# Reading an antibody interface on a Rhizobium regulator

The starting design is an antibody Fv whose VH and VL domains both rest against a LuxR C-terminal-related transcriptional regulator from Rhizobium. All structures and binding effects here are model predictions, so experiments might tell a different story.

The target, possibly one domain of the full protein: MSAEVWTKKDFDELLRMWIDGKTTVQIAEELGRTPRAVSTKGSRLGLFSLTQQELAEPGVAVRTCLNPVNPHPFVSAGKWNRTCITCKQTQIFQAA

The starting design: VH: QVQLQQSGPGLVKPSGTLSLTCAVSGASGLRYYGWSWVRQSPGRGLEWIGGIFEDGDSDYSPSLKSRVTMSVDQPKNQFSLHLTSVTAADTAVYYCARYDLGFDYWGQGTLVTVSS VL: DIQLTQSPSSLSVSVGDRVTITCRASQAVLNLLAWYQQKPGKAPKLLLYAASNLESGVPSRFSGSGSGTDFTLTISSLQPEDFATYYCQHSRNGIFFGGGTKVEIK

Computed backbone of the complex, before any changes:
């Protein structure tokens, strides 16, 4: 049972603080979450798959993957990146 | 299963407006994807003109932004391109295309010639 | 604008040859790079997306590599149906295409 739902603002702040070099413990304290929750959400976003320098590039943001069955947040490298690679590869959109 | 069918005139007078429509078939219609116009000419190669998403967010090539508009007719699953004040430099084959980490489906192409 | 420079602009090759085409971005495009094949009179066909991911139905002799600014399309053993023009494309800040590489059968 998760304590609280994560909002778009929460994900945006997570990305911003991570780019600024804050640790997951520091981010958890700022957001009122546990370090484990921050680490789990960061991993599911794909946050840790890129360097902090790459994440700081213009146009990088948390966006909603356009998966019709399971819309979910992910770190998107640009405005035209609206589907995560996993969703494209699973053919979910092809079935829809 | 997804098909993009283009329509519109292939001859436009200088200073006029180029107008093309793309009709999308398939179960999702215009949902879940980006939709763009791309043109191609011998002198300039492939050039993205602009595009629009289901949520109404749009984006245009900086070089064409002042002359281009796009619109969506969601009930008909169609999206359209309007390019104003055309010159001979706008003569090209125009494609509509679906964007999903790349342009994975394309219309058949329409040669538009700008001539007196 | 992030420009894409493809090299070579053209090449002549024989069936069975390994073909390598490069695409260089003027600034980092991360992995938002796609490759297309286009034959005369036809729309481009998506080959690869996100630098290295093969589009469904594309033969495995096509592969992509690279990140940041330097990207490569490889055809491991050219087939007669592979003569075409190849384009790279990024979607980092807007959408931009490379100038193309014409692959001709020698």
């Amino acid at each position: 049972m998760s304590a609280e739902v994560w909002t778009k603002k929460d994900f945006d702040e997570l990305l911003r603080m991570w780019i600024d070099g804050k640790t997951t413990v520091q981010i958890a304290e700022e957001l009122g979450r546990t370090p484990r929750a921050v680490s789990t959400k960061g991993s599911r976003l794909g946050l840790f798959s890129l360097t902090q320098q790459e994440l700081a590039e213009p146009g990088v943001a948390v966006r909603t993957c356009l998966n019709p069955v399971n819309p979910h947040p992910f770190v998107s490298a640009g405005k035209w990146n609206r589907t995560c690679i996993t969703c494209k590869q699973t053919q979910i959109f092809q079935a829809a | 299963q997804v098909q993009l069918q283009q329509s519109g005139p292939g001859l436009v007078k200088p200073s006029g407006t180029l107008s093309l429509t793309c009709a999308v078939s398939g179960a999702s219609g215009l949902r879940y994807y980006g939709w763009s116009w791309v043109r191609q000419s011998p002198g300039r190669g492939l050039e993205w003109i602009g595009g629009i998403f289901e949520d109404g967010d749009s984006d245009y090539s900086p070089s064409l932004k002042s002359r281009v508009t796009m619109s969506v007719d969601q009930p008909k699953n169609q999206f359209s391109l309007h390019l104003t004040s055309v010159t001979a430099a706008d003569t090209a084959v125009y494609y509509c295309a679906r964007y999903d980490l790349g342009f994975d489906y394309w219309g058949q192409g329409t040669l538009v010639t700008v001539s007196s | 604008d992030i420009q894409l420079t493809q090299s070579p602009s053209s090449l002549s090759v024989s069936v069975g040859d390994r073909v390598t085409i490069t695409c260089r971005a003027s600034q980092a495009v991360l992995n938002l790079l796609a490759w297309y094949q286009q034959k005369p009179g036809k729309a481009p066909k998506l080959l690869l997306y996100a630098a290295s991911n093969l589009e469904s139905g594309v033969p495995s002799r096509f592969s992509g590599s690279g990140s940041g600014t330097d990207f490569t399309l490889t055809i491991s053993s050219l087939q007669p149906e592979d003569f075409a023009t190849y384009y790279c494309q990024h979607s980092r800040n807007g959408i931009f295409f490379g100038g193309g590489t014409k692959v001709e059968i020698k």

Numbering runs sequentially along each chain and follows no antibody scheme. Antibody residues carry VH or VL, and residues without a prefix belong to the target.

The target's W80 sits among VH W48, VH F53, VH Y99 and VL I95, and hydrogen-bonds to VH D59. Beside it, K79 and R82 form salt bridges with VH D57. VH D100 and VH L101 meet K88 on a target helix, VH Y33 reaches F93, and VL L30 lies against E54 and A77. Each variant is built on the baseline, meaning the best design so far.

## The CDR1 loops

What happens with the replacements VH Y32L, VH Y33F, VH F53W and VL L30M? The variant is more likely to bind, by the model, and becomes the baseline. VH L32 keeps the contact with P68 and adds F93. VH F33 gives up the tyrosine's hydrogen bond to the F93 backbone, but stays against that residue and reaches A96. The larger ring of VH W53 adds K79 to W80 and R82, while the flexible VL M30 extends to L50 and E57. Broader nonpolar contact may explain the gain, though no single replacement can take the credit.

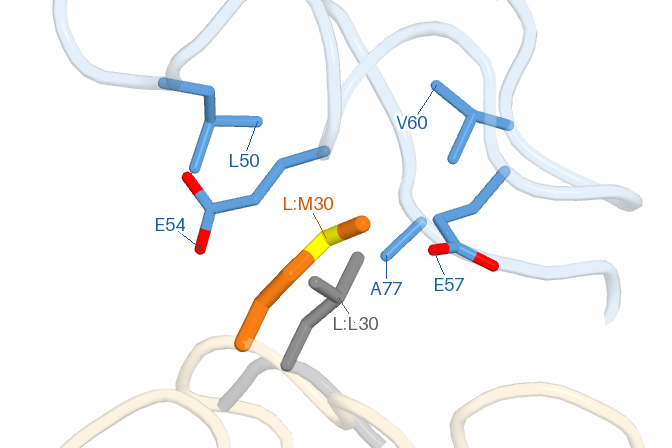
VL L30M, with the old side chain in gray, the new one in orange, and target residues L50, E54, E57, V60 and A77 in blue. Each close-up shows one of several predicted models, with close polar atoms joined by dashes; the text goes by what most predictions agree on, which may be fewer bonds.

How do arginines fare, in VH L32R and VH S36R? By the model, this variant is less likely to bind. VH R32 keeps P68 but loses F93. VH R36 reaches W80, which the serine only grazes, yet VH D59 loses its hydrogen bond to that ring. A long, charged side chain may unsettle the W80 pocket.

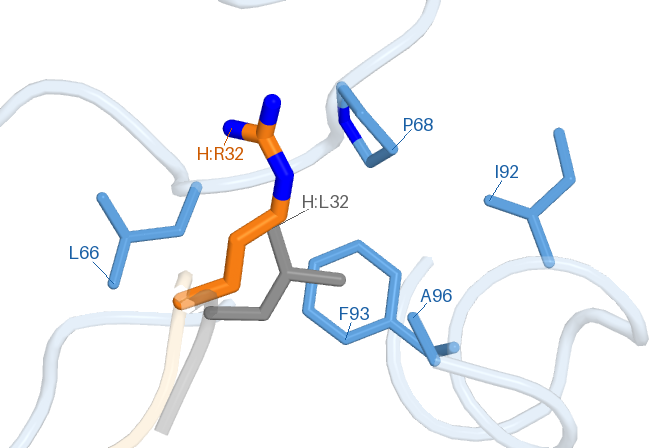
VH L32R beside target residues L66, P68, I92, F93 and A96.

## The K88 helix and the W80 loop

What about VH D100S with VL Y49W? The model finds binding about as likely as before, and the baseline stays. Serine keeps the backbone hydrogen bond to K88 but drops the salt bridge and packing. Tryptophan trades a hydrogen bond to Q89 for contact along I85, K88 and Q89. The effects may cancel, or both may be small.

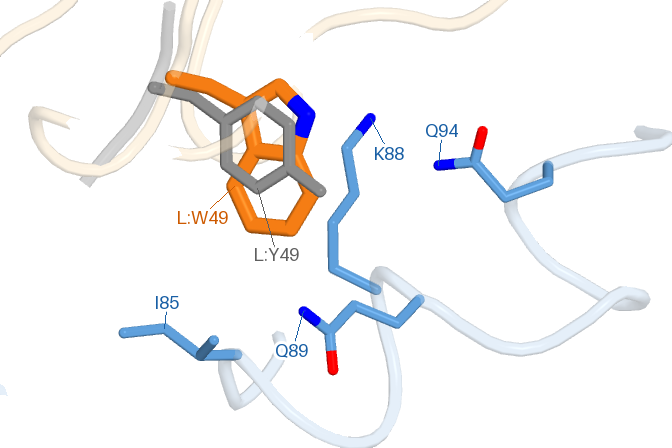
VL Y49W with target residues I85, K88, Q89 and Q94.

Where do VH S28F, VH D59E, VH R98T and VL I95D lead? They make binding far less likely in the model. VH E59 still hydrogen-bonds to W80, but VL D95 loses the isoleucine's contact with it. VH F28 gains A96, while VH T98 loses a faint touch there and VH F33 leaves both F93 and A96. Putting a charge in place of a nonpolar neighbor of W80 is one plausible cost.

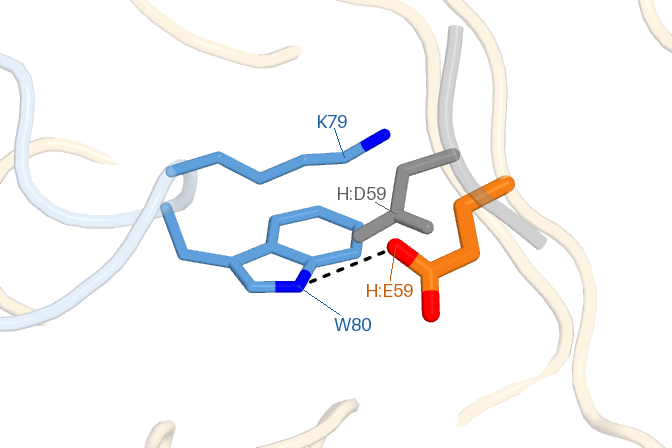
VH D59E next to the target's K79 and W80.

What follows from changing charges with VH D59R and VL N53D? The design becomes far less likely to bind, by the model. VL D53 preserves the hydrogen bond to Q89. VH R59, however, loses the bond to W80 and brings a positive charge close to K79, which no longer bonds with VH D57 or the VH S58 backbone. Repulsion from this basic loop is the likeliest explanation.

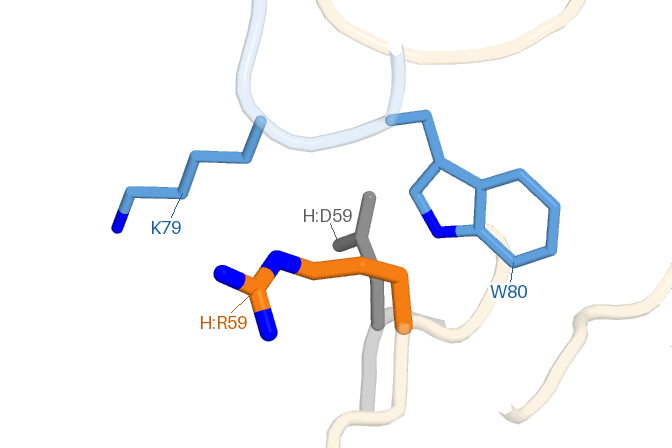
VH D59R alongside the target's K79 and W80.

How does the interface take VH G51Y and VH S58W? The model rates this pair less likely to bind. The tyrosine lies against W80 and hydrogen-bonds to it, where glycine offers almost nothing. But VH W58 loses the backbone bond to K79, VH D57 loses its K79 salt bridge, and VH W53 leaves K79 and W80. The added bulk seems to displace existing contacts.

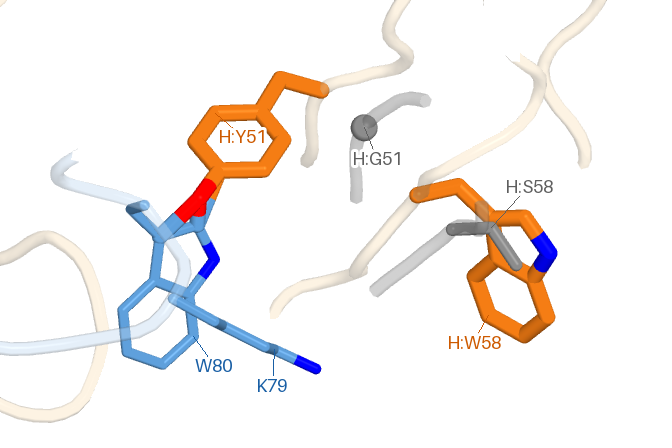
VH G51Y and VH S58W near the target's K79 and W80.

## The VL side, around E54 and A77

What do the smaller side chains of VH W53F and VL M30S do? Binding is less likely, according to the model. The phenylalanine retains W80 and R82 but lets go of K79, and serine scarcely reaches the surface that methionine covers at L50, E54 and A77. Reach appears to matter at one or both positions.

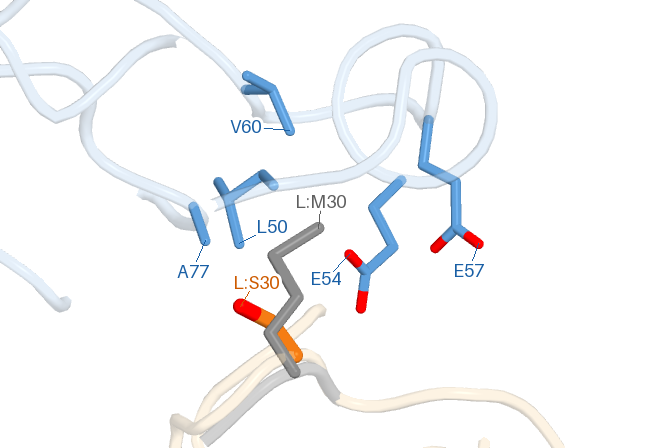
VL M30S with target residues L50, E54, E57, V60 and A77.

And VH S28G, VH D104N, VL N31I and VL L32V together? The modelled chance of binding is about unchanged, so none is carried forward. The first three replace residues that make only glancing contact in the baseline, and valine keeps the leucine's contacts with A77 and N81. That probably leaves the main interface much as it is.

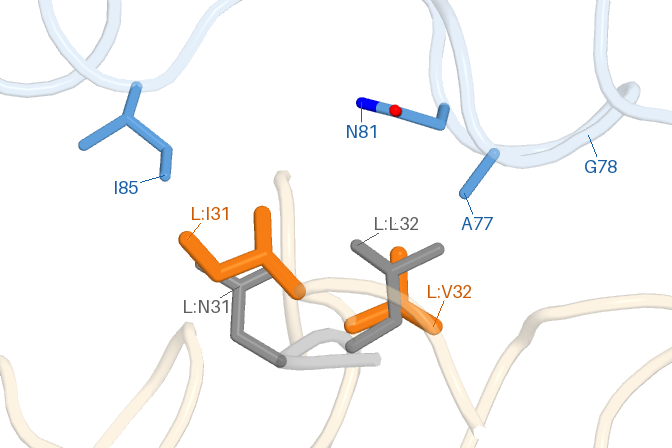
VL L32V and VL N31I beside target residues A77, G78, N81 and I85.

What comes of VH S58N, VH D59E, VL L32N and VL Y49R? This variant is far less likely to bind, by the model. In the baseline, these positions hold K79 and W80 on the VH side and A77, N81, K88 and Q89 on the VL side. The variant cannot be placed reliably on the target, so there are no new contacts to explain the drop.

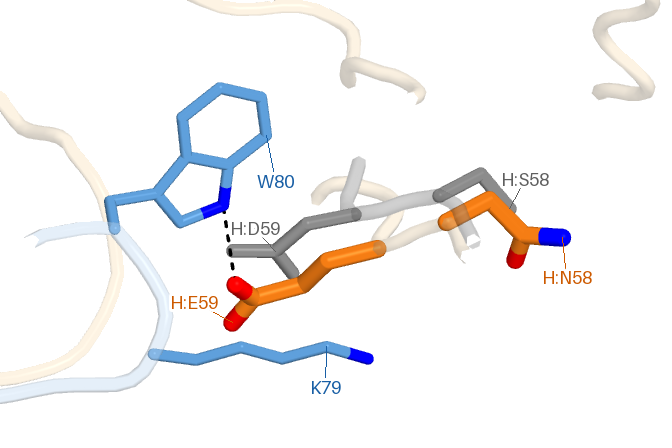
VH D59E and VH S58N with the target's K79 and W80.

How about VH L32D, VL L32Q, VL A50K and VL R92F? Again the model finds binding far less likely, and it settles on no dependable arrangement. The old residues include nonpolar partners for P68, F93, A77 and I85, along with an arginine bonded to the target backbone. Making those nonpolar sites polar or charged could be costly, but the cause remains unresolved.

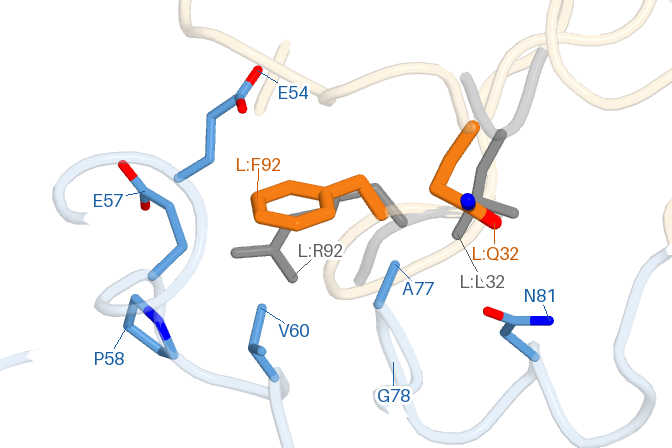
VL R92F and VL L32Q with target residues including E57, P58, A77 and N81.

What changes with VL L32I and VL R92M? The design is more likely to bind, by the model, and both replacements enter the baseline. Isoleucine keeps A77 and N81. Methionine exchanges the arginine's hydrogen bonds to the P58 and A77 backbone for close contact with E57 and A77. Nearby, VL I2 picks up E57 as VL M30 releases it, and VL A28 meets Q53 and E54. This edge of VL may fit more snugly, though the two replacements' contributions cannot be separated.

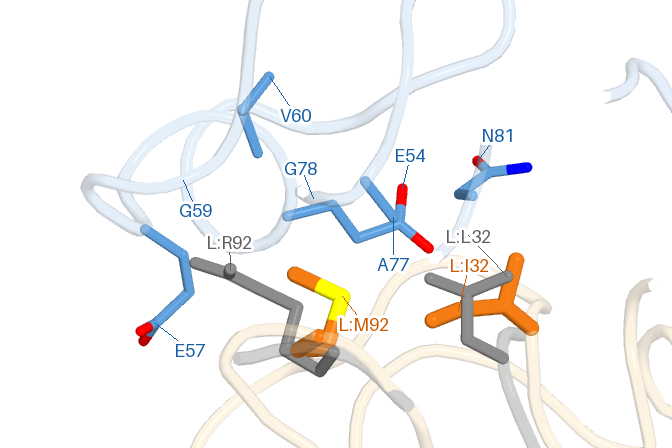
VL R92M and VL L32I among target residues including E54, E57, A77 and N81.

What is the effect of VH S36R, VL A28I, VL N31Y and VL S56E? In the model, binding becomes far less likely. VL I28 adds E57 as VL I2 loses it, VL Y31 reaches L50 and I85, and VL E56 gives up a faint contact with Q94. VH R36 again meets W80. These mostly added contacts do not explain the result, although VH S36R appears in another unfavorable variant and may bury a charge.

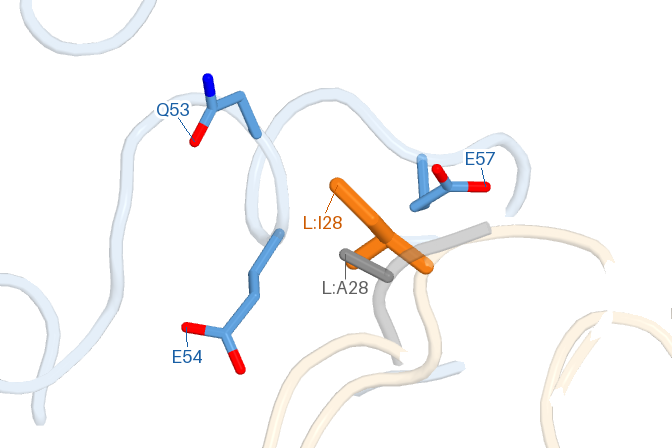
VL A28I next to target residues Q53, E54 and E57.

## From the W80 pocket to F93

How do VH R98S and VL I95F compare with the baseline? They leave the design less likely to bind, by the model. Phenylalanine contacts W80 as isoleucine does, but the hydrogen bond from VH D59 disappears. VH R98 only brushes the target and serine makes no steady contact, yet VH L32 loses P68 and VH F33 loses A96. Both losses also accompany VH R98T, suggesting that the arginine helps position the neighboring loop.

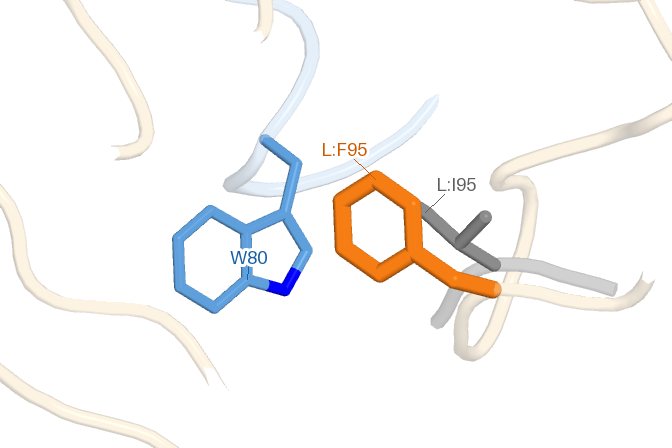
VL I95F beside the target's W80.

What happens when VH L32F joins VH W35K? The model judges binding less likely. VH F32 loses P68 and F93 and merely skims L66, while VH F33 comes away from F93 and A96. VH position 35 has little target contact with either side chain. Tryptophan there usually belongs to the domain's core, so lysine may disturb the loop's support.

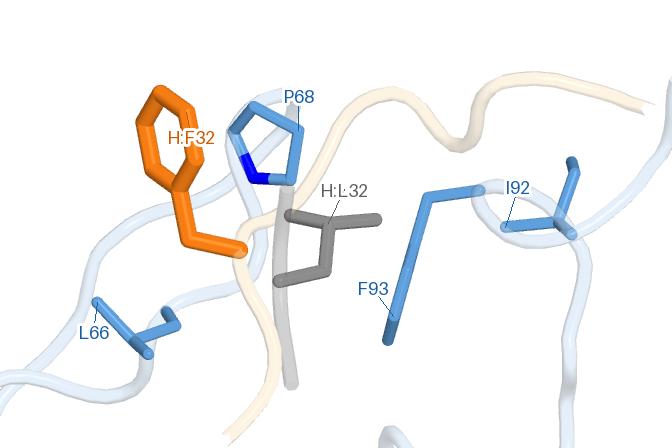
VH L32F with target residues L66, P68, I92 and F93.

What do VH D57R and VH D100Y bring? By the model, the variant is far less likely to bind. VH R57 forfeits the salt bridges to K79 and R82 and sets a like charge near R82. VH Y100 keeps the backbone bond to K88 and touches F93, but loses the K88 salt bridge and the T83 hydrogen bond. VH L32 and VH F33 both leave F93. Since the variant containing VH D100S holds steady, the charge reversal or the tyrosine's bulk seems a likelier cause than the missing K88 bridge.

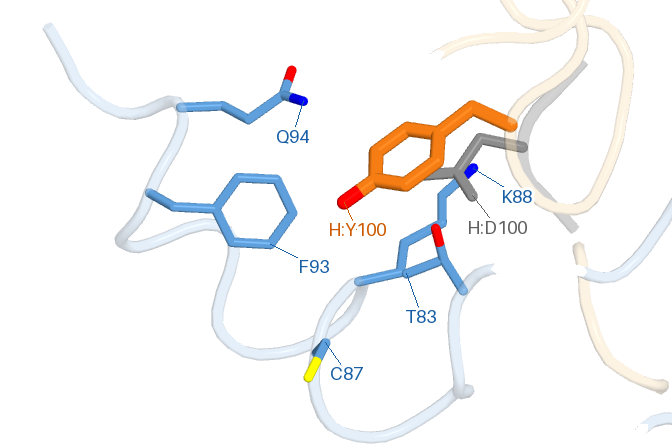
VH D100Y among target residues T83, C87, K88, F93 and Q94.

## The whole interface

The best design carries VH Y32L, VH Y33F, VH F53W, VL L30M, VL L32I and VL R92M. By the model, it is far more likely to bind than the starting design, and its interface is predicted with confidence.

Its sequence: VH: QVQLQQSGPGLVKPSGTLSLTCAVSGASGLRLFGWSWVRQSPGRGLEWIGGIWEDGDSDYSPSLKSRVTMSVDQPKNQFSLHLTSVTAADTAVYYCARYDLGFDYWGQGTLVTVSS VL: DIQLTQSPSSLSVSVGDRVTITCRASQAVMNILAWYQQKPGKAPKLLLYAASNLESGVPSRFSGSGSGTDFTLTISSLQPEDFATYYCQHSMNGIFFGGGTKVEIK

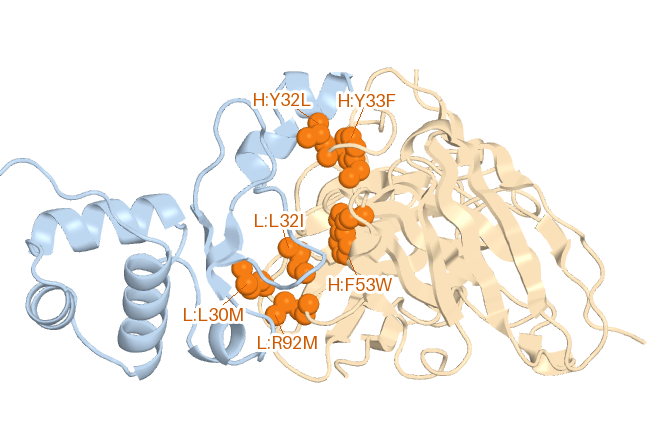
The final complex, with the target in pale blue, the antibody in pale orange, and side chains that differ from the start as orange spheres.

The predictions favor an aromatic and nonpolar pocket for W80, formed by VH W48, VH W53, VH Y99 and VL I95. At its rim they favor aspartates, with VH D57 pairing with K79 and R82 and VH D59 hydrogen-bonding to W80. VH D100, VH L101 and VL Y49 hold the K88 helix, where serine at VH 100 together with tryptophan at VL 49 is also tolerated.

On the flanks, the model prefers nonpolar side chains: VH L32 and VH F33 against F93, and VL M30, VL I32 and VL M92 around A77. These preferences come from grouped replacements, so they are firmer for patches than for single residues. The predictions argue against positive charges facing K79 and R82, added charge or crowding inside the W80 pocket, and polar replacements on the nonpolar flanks. They also suggest keeping VH W35 and VH R98, which may support the interface while hardly contacting the target.